Mutating a minibinder against ribosomal protein eS6

A lysine, long and positively charged, sat on a strand of the target, facing the turn between two binder helices. Nearby lay a loop containing a glycine, an isoleucine and a proline. The target was archaeal small ribosomal subunit protein eS6, and the binder was an 86-residue minibinder. All structures and binding effects here were computed from models, not measured.

Target sequence: MPEFKLVISNPENGETYQKEISGNEGNELIGKKIGENIQGETLGLTGYQLTITGGSDSDGIPMRKDIQGPARKKVLVSGGQGFNPTRDGERKRKTVRGSQVSEEITQINMKVSQKGDKDLQELLTPETEAE

Starting binder: GELTEEKLDKIISEVKDPRVREILELSKEEFFKNPGAVMMMLAMELDDDDYFEVRRLFKKNGVEPPLPINYELAEELLKRVKREMQ

The two are predicted to dock like this:
């Protein structure tokens, strides 16, 4: 059962918001890619449109837009260390994630692409007035 | 638990690679403003050995390392750090 931490940026005010989702809401994000639009109703954010901008798995390995699929892949890296041993430049590697969300992702980064009528803080605060 | 300046200094002092230490030193202030962006910058610049060593040192010192976010800010931070290292 997927559990995701959503980090949602609102470019109009520069603030970020967090929401944890699981179960059916989480399943709706499986298979989505960086760049895809998500209808806010899917996430309880009625009226909003959101765009996936990235994500990370639990080991801190970031998703890359330019890598197909959901799996980890090892890629060649330009080192840029001029004084390192010469063979480092030909075998340097990084582990990255593909652009597709899977159950192995822990954090999904999003931005607001269309604002709804209500404030995001109001929609994300489940019952703070009950105090 | 929480990252403090003292914990960050200790973490940096435990990094063996002098280039990695310098990158972290130049990023200290930003770590408290945009920790995920600094972590993304490290994920972009460092190879697996160095990147995961930094994440291990955070955990060793009682701090959960932030997950990387915000490629755009991370690219800007990396350009600044590289200019300052020259």
């Amino acid at each position: 059962m997927p559990e995701f931490k959503l980090v949602i940026s609102n470019p109009e005010n520069g603030e970020t918001y967090q929401k944890e989702i699981s179960g059916n809401e989480g399943n709706e994000l499986i298979g989505k890619k960086i760049g895809e639009n998500i209808q806010g109703e899917t996430l309880g954010l009625t009226g909003y449109q959101l765009t996936i901008t990235g994500g990370s798995d639990s080991d801190g390995i970031p998703m890359r837009k330019d890598i197909q699929g959901p799996a980890r892949k090892k890629v060649l890296v330009s080192g840029g260390q001029g004084f390192n041993p010469t063979r480092d430049g030909e075998r340097k590697r990084k582990t990255v994630r593909g652009s597709q969300v899977s159950e192995e992702i822990t954090q999904i980064n999003m931005k607001v692409s269309q604002k709804g009528d209500k404030d995001l803080q109001e929609l994300l605060t489940p019952e703070t007035e009950a105090e | 638990g929480e990252l403090t300046e003292e914990k960050l200094d200790k973490i940096i002092s435990e990094v063996k690679d002098p280039r990695v230490r310098e990158i972290l030193e130049l990023s200290k202030e930003e770590f408290f403003k945009n920790p995920g962006a600094v972590m993304m910058m490290l994920a972009m610049e460092l190879d697996d050995d160095d990147y995961f060593e930094v994440r291990r040192l955070f955990k060793k010192n009682g701090v959960e390392p932030p997950l990387p976010i915000n490629y755009e800010l991370a690219e800007e931070l990396l350009k600044r750090v590289k200019r300052e290292m020259q």

Each variant was made from the current lead, initially this starting binder. The first was R19F+L46D+I69Y. Binder R19 and L46 had only grazed target F83 and K94, respectively, while loop residue I69 rested against target Q107 and N109. Computed binding went down. F19 and D46 both reached target F83, and Y69 met target V7 and N109, but backbone hydrogen bonds from binder M44 and D48 disappeared. Those losses may have outweighed the gains.

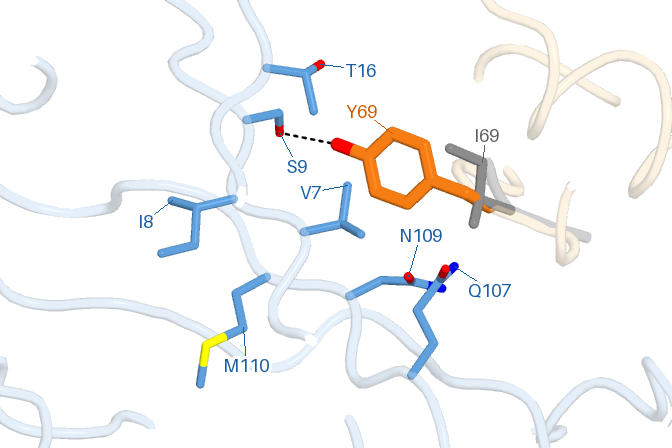
I69Y near target V7, Q107 and N109, with the old side chain gray, the new one orange and target residues blue. Only one of the repeated predictions is pictured each time, with dashes for its possible hydrogen bonds; a bond that most other predictions lack is treated as absent in the text.

L46N+D48Y changed the binder's loop leucine and an aspartate in helix 4, which lay along target R93, K94 and T95 and hydrogen-bonded to T95's side chain and backbone. The modelled interface deteriorated sharply, leaving no reliable placement for the binder. Tyrosine probably could not reproduce those bonds, although its effect was not isolated.

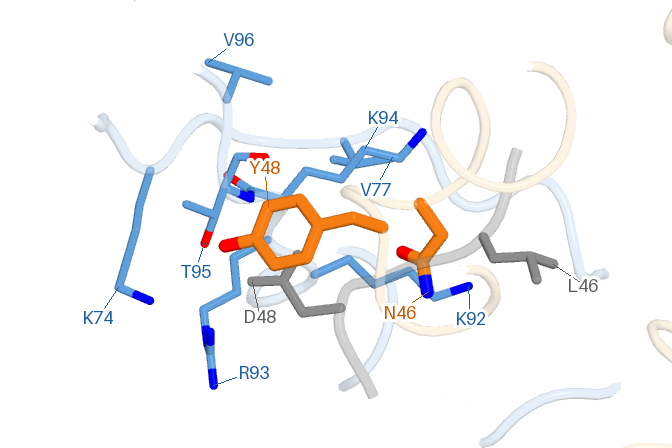
L46N+D48Y overlaid on the earlier pose, beside target R93, K94 and T95.

In F52M+P68A+Y71M, the original phenylalanine touched target I61, the proline met target S56 and G60, and the tyrosine leaned on target R64. The predicted effect was strongly negative. With no dependable bound structure, the cause could not be traced to particular contacts.

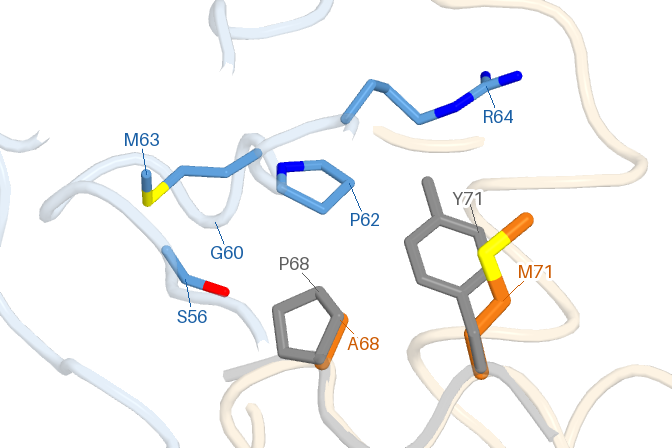
P68A and Y71M superimposed on the earlier pose, with target S56, G60 and R64.

D48W changed only the aspartate bonded to target T95. Computed binding fell steeply, and the binder's position became uncertain. A bulky indole was presumably a poor substitute for a compact hydrogen-bond acceptor.

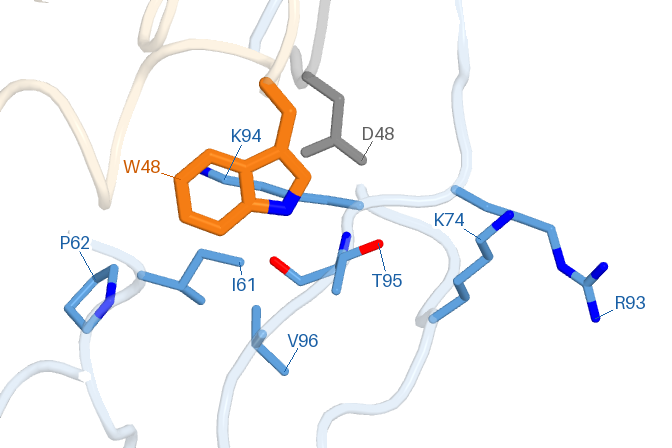
D48W beside target R93, K94 and T95.

L67T+Y71L replaced a loop leucine lying against target T106 and Q107, along with the helix 5 tyrosine at target R64. The modelled interface deteriorated badly, and no trustworthy arrangement emerged. The shorter threonine may have given up useful packing, but either mutation could have been responsible.

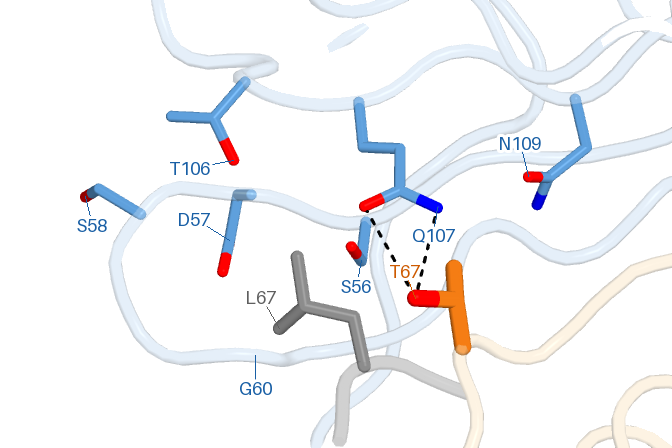
L67T near target S58, T106 and Q107.

M44D+L67Y+Y71W altered those same positions plus M44 in helix 3, whose backbone bonded to target K94. The predicted effect was negative. The binder shifted, D44 formed a salt bridge with target R64, and Y67 spread onto target S56, S58 and G60. However, W71 only brushed R64, and binder D48 lost its backbone bond to target R93. The new contacts may have come at the expense of the overall fit.

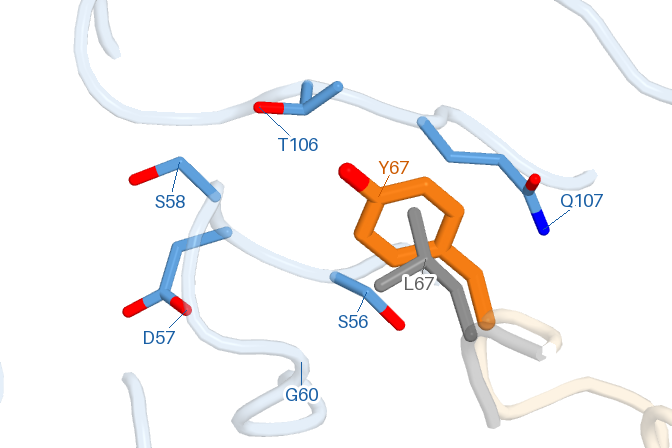
L67Y among target S56, S58, G60, T106 and Q107.

E45Y+D47S replaced two acidic residues around the end of helix 3 that lightly touched target K94 and R93, respectively. Computed binding was essentially unchanged, so the starting binder remained the current lead. Y45 settled against target G82 and F83, a gain perhaps offset by lost backbone bonds to target R93 and K94.

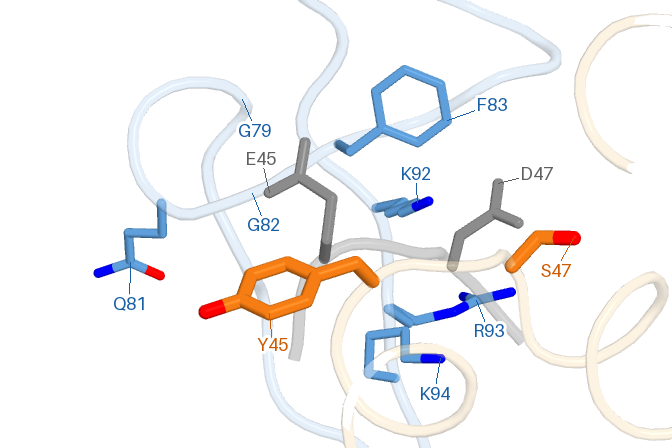
E45Y+D47S with target G82, F83, R93 and K94.

Y51Q exchanged a helix 4 tyrosine that covered target G60 and hydrogen-bonded to its backbone. Computed binding dropped heavily, with no convincing bound structure. Glycine leaves its backbone accessible to a flat ring, and glutamine probably lacked the shape and reach to take advantage.

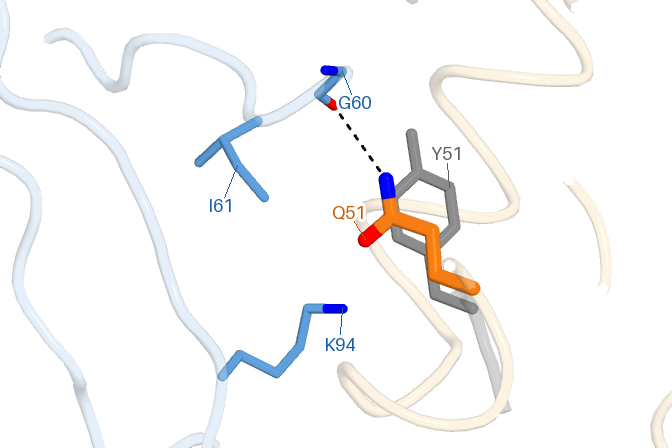
Y51Q beside target G60 and I61.

D48N turned the carboxylate facing target T95 into a similarly sized amide. The predicted effect was severely negative, and the binder could not be placed reliably. Bulk alone therefore seemed not to explain this position's sensitivity. The negative charge near target K94, or having both oxygens available as acceptors, probably mattered.

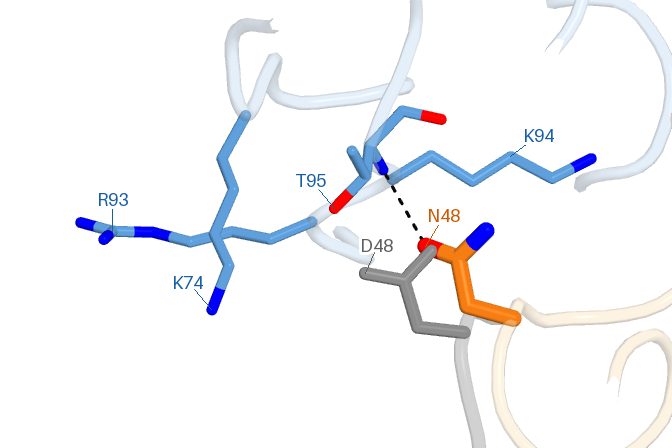
D48N near target R93, K94 and T95.

I69T put a hydroxyl where the loop isoleucine had rested on target Q107 and N109. The modelled interface improved, making this the current lead. T69 hydrogen-bonded to N109, and the backbone of binder P68 gained a bond to Q107. A side chain able to make hydrogen bonds plausibly suited these amides.

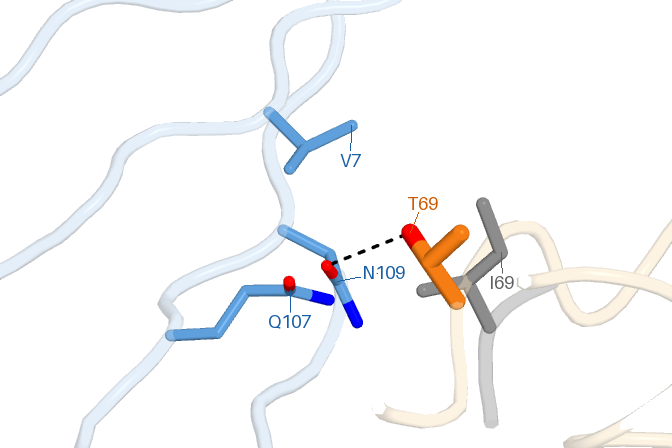
I69T with target V7, Q107 and N109.

A43S+D48A changed the helix 3 alanine, which touched target P62 and bonded through its backbone to target K94, together with the aspartate at target T95. Computed binding plunged, and no credible pose remained. Losing the carboxylate was the likeliest cause, given the earlier single mutations, though serine may have contributed.

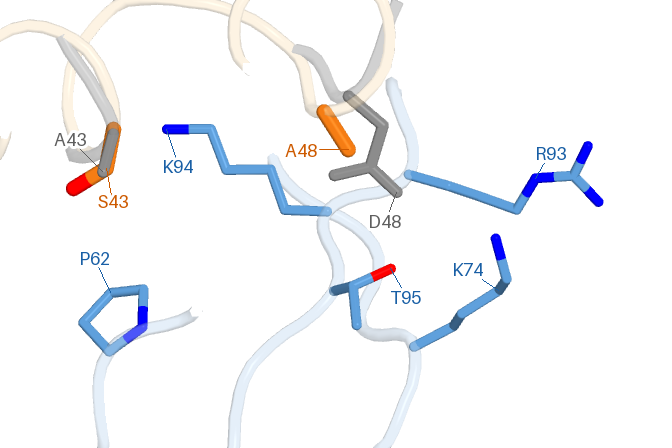
A43S+D48A placed on the earlier pose, near target P62, K94 and T95.

A43Y+M44N+E76K replaced that alanine, the neighbouring methionine whose backbone also bonded to target K94, and a helix 5 glutamate without lasting target contact. Computed binding went up, and the variant became the current lead, retaining T69. In a shifted pose, Y43 lay against target P62 and K94 and hydrogen-bonded to the backbone of target T95. Neither N44 nor K76 made steady contact, so tyrosine offered the most visible explanation, but it was not tested alone.

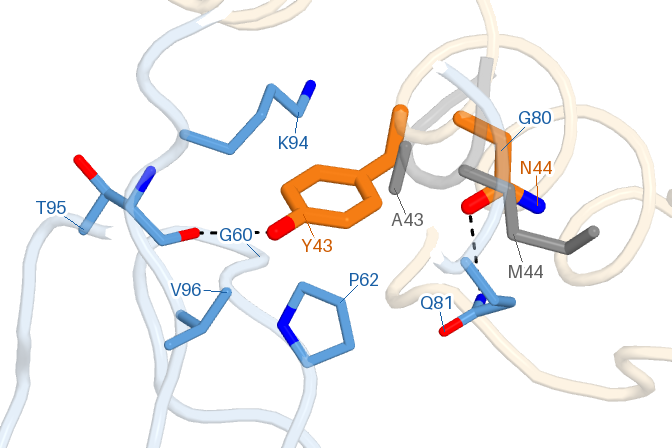
A43Y and M44N beside target P62, K94 and T95.

N44Q lengthened a binder side chain that had no consistent partner. The predicted effect was neutral, and asparagine stayed. Q44 reached target G82, while binder P68 lost its backbone bond to target S56, possibly an even trade.

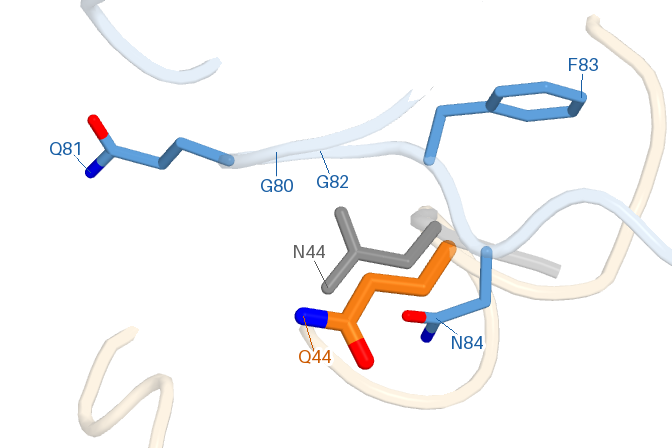
N44Q near target G82, F83 and N84.

L46Y+P68F+T69H involved three binder loop residues. The leucine's backbone bonded to target K94, the proline nestled against target S56, G60 and P62, and the threonine bonded to target N109. The modelled interface deteriorated greatly. Y46 reached target T86, but F68 lost contact with S56, H69 only skimmed N109, and binder Y51 no longer rested on G60. The larger ring at position 68 may have disturbed the fit around that glycine.

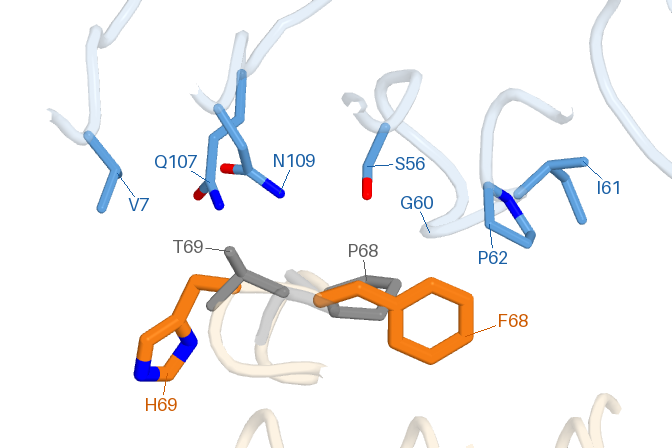
P68F and T69H with target S56, G60, P62 and N109.

T69Y+Y71P replaced the threonine bonded to target N109 and the tyrosine that by then bonded to the backbone of target M63. The predicted effect was positive, and both mutations entered the current lead. Y69 packed against target V7 and N109, while P71 had no persistent contact. The ring may have helped by spanning valine and asparagine. Yet Y69 had made the same contacts in R19F+L46D+I69Y, where computed binding fell, so the accompanying mutations probably mattered.

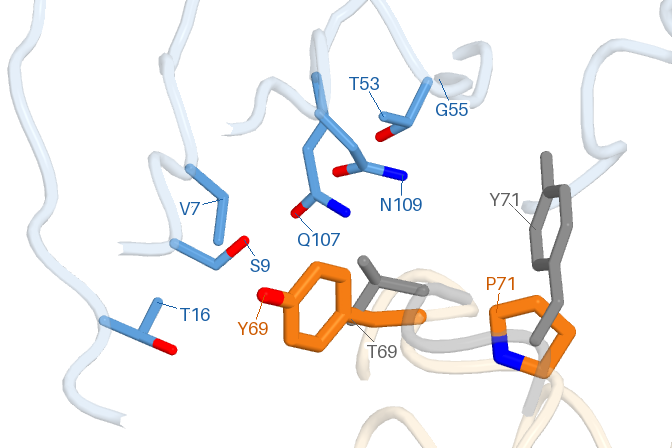
T69Y+Y71P near target V7, Q107 and N109.

F52K+L67I+P68N changed the phenylalanine on target I61, the leucine on target S58, T106 and Q107, and the proline on target S56, G60 and P62. Computed binding went far down. The binder moved, K52 lost hold of the target, I67 touched target V7 and Q107, and N68 made only glancing contacts. Binder Y51 again lost its packing on G60, suggesting that the fit along this target loop had loosened.

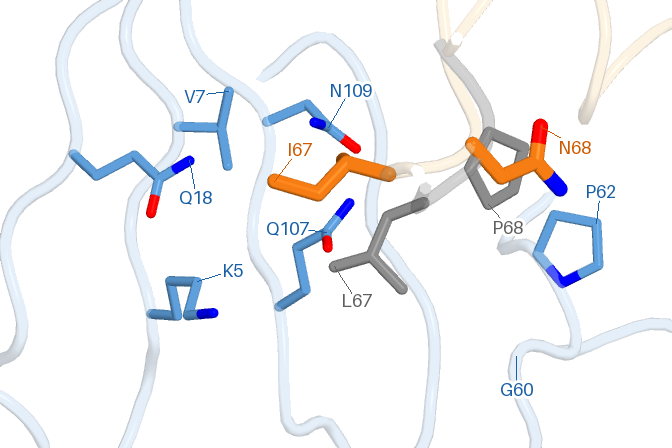
L67I and P68N near target V7, G60 and Q107, with the old binder overlaid on the new pose.

The best design overall was therefore the one produced by T69Y+Y71P. Relative to the start it carried A43Y+M44N+I69Y+Y71P+E76K, with far better computed binding and a confidently modelled interface.

Final binder: GELTEEKLDKIISEVKDPRVREILELSKEEFFKNPGAVMMMLYNELDDDDYFEVRRLFKKNGVEPPLPYNPELAEKLLKRVKREMQ

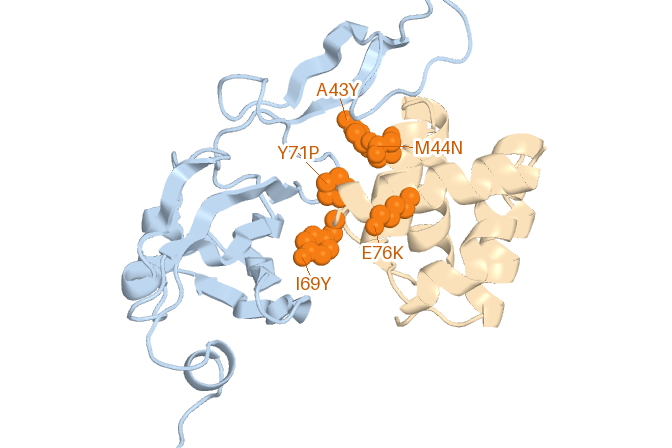
The final complex, with the target pale blue, the binder pale orange and side chains differing from the start as orange spheres.

Against this target, the predictions most clearly favored aspartate at binder position 48 and tyrosine at 51. In the final model, the aspartate hydrogen-bonded to target T95 and formed a salt bridge with target K94, while the tyrosine covered and bonded to target G60. Nonpolar binder residues surrounded them: M40 on target P62, F52 on target I61, L67 on target T106 and Q107, and P68 against target G60. Their individual contributions were not isolated.

The predictions also favored combinations with tyrosine at binder position 43, reaching the backbone of target T95, and threonine or, in some settings, tyrosine at 69, facing target N109. Binder N44 ended up bonding to the target loop from G82 to N84, though glutamine had done about as well earlier. The changes to avoid were replacing binder D48 or Y51, altering F52, L67 or P68 in the combinations tried, and adding peripheral contacts at the cost of the fit around target G60 and T95.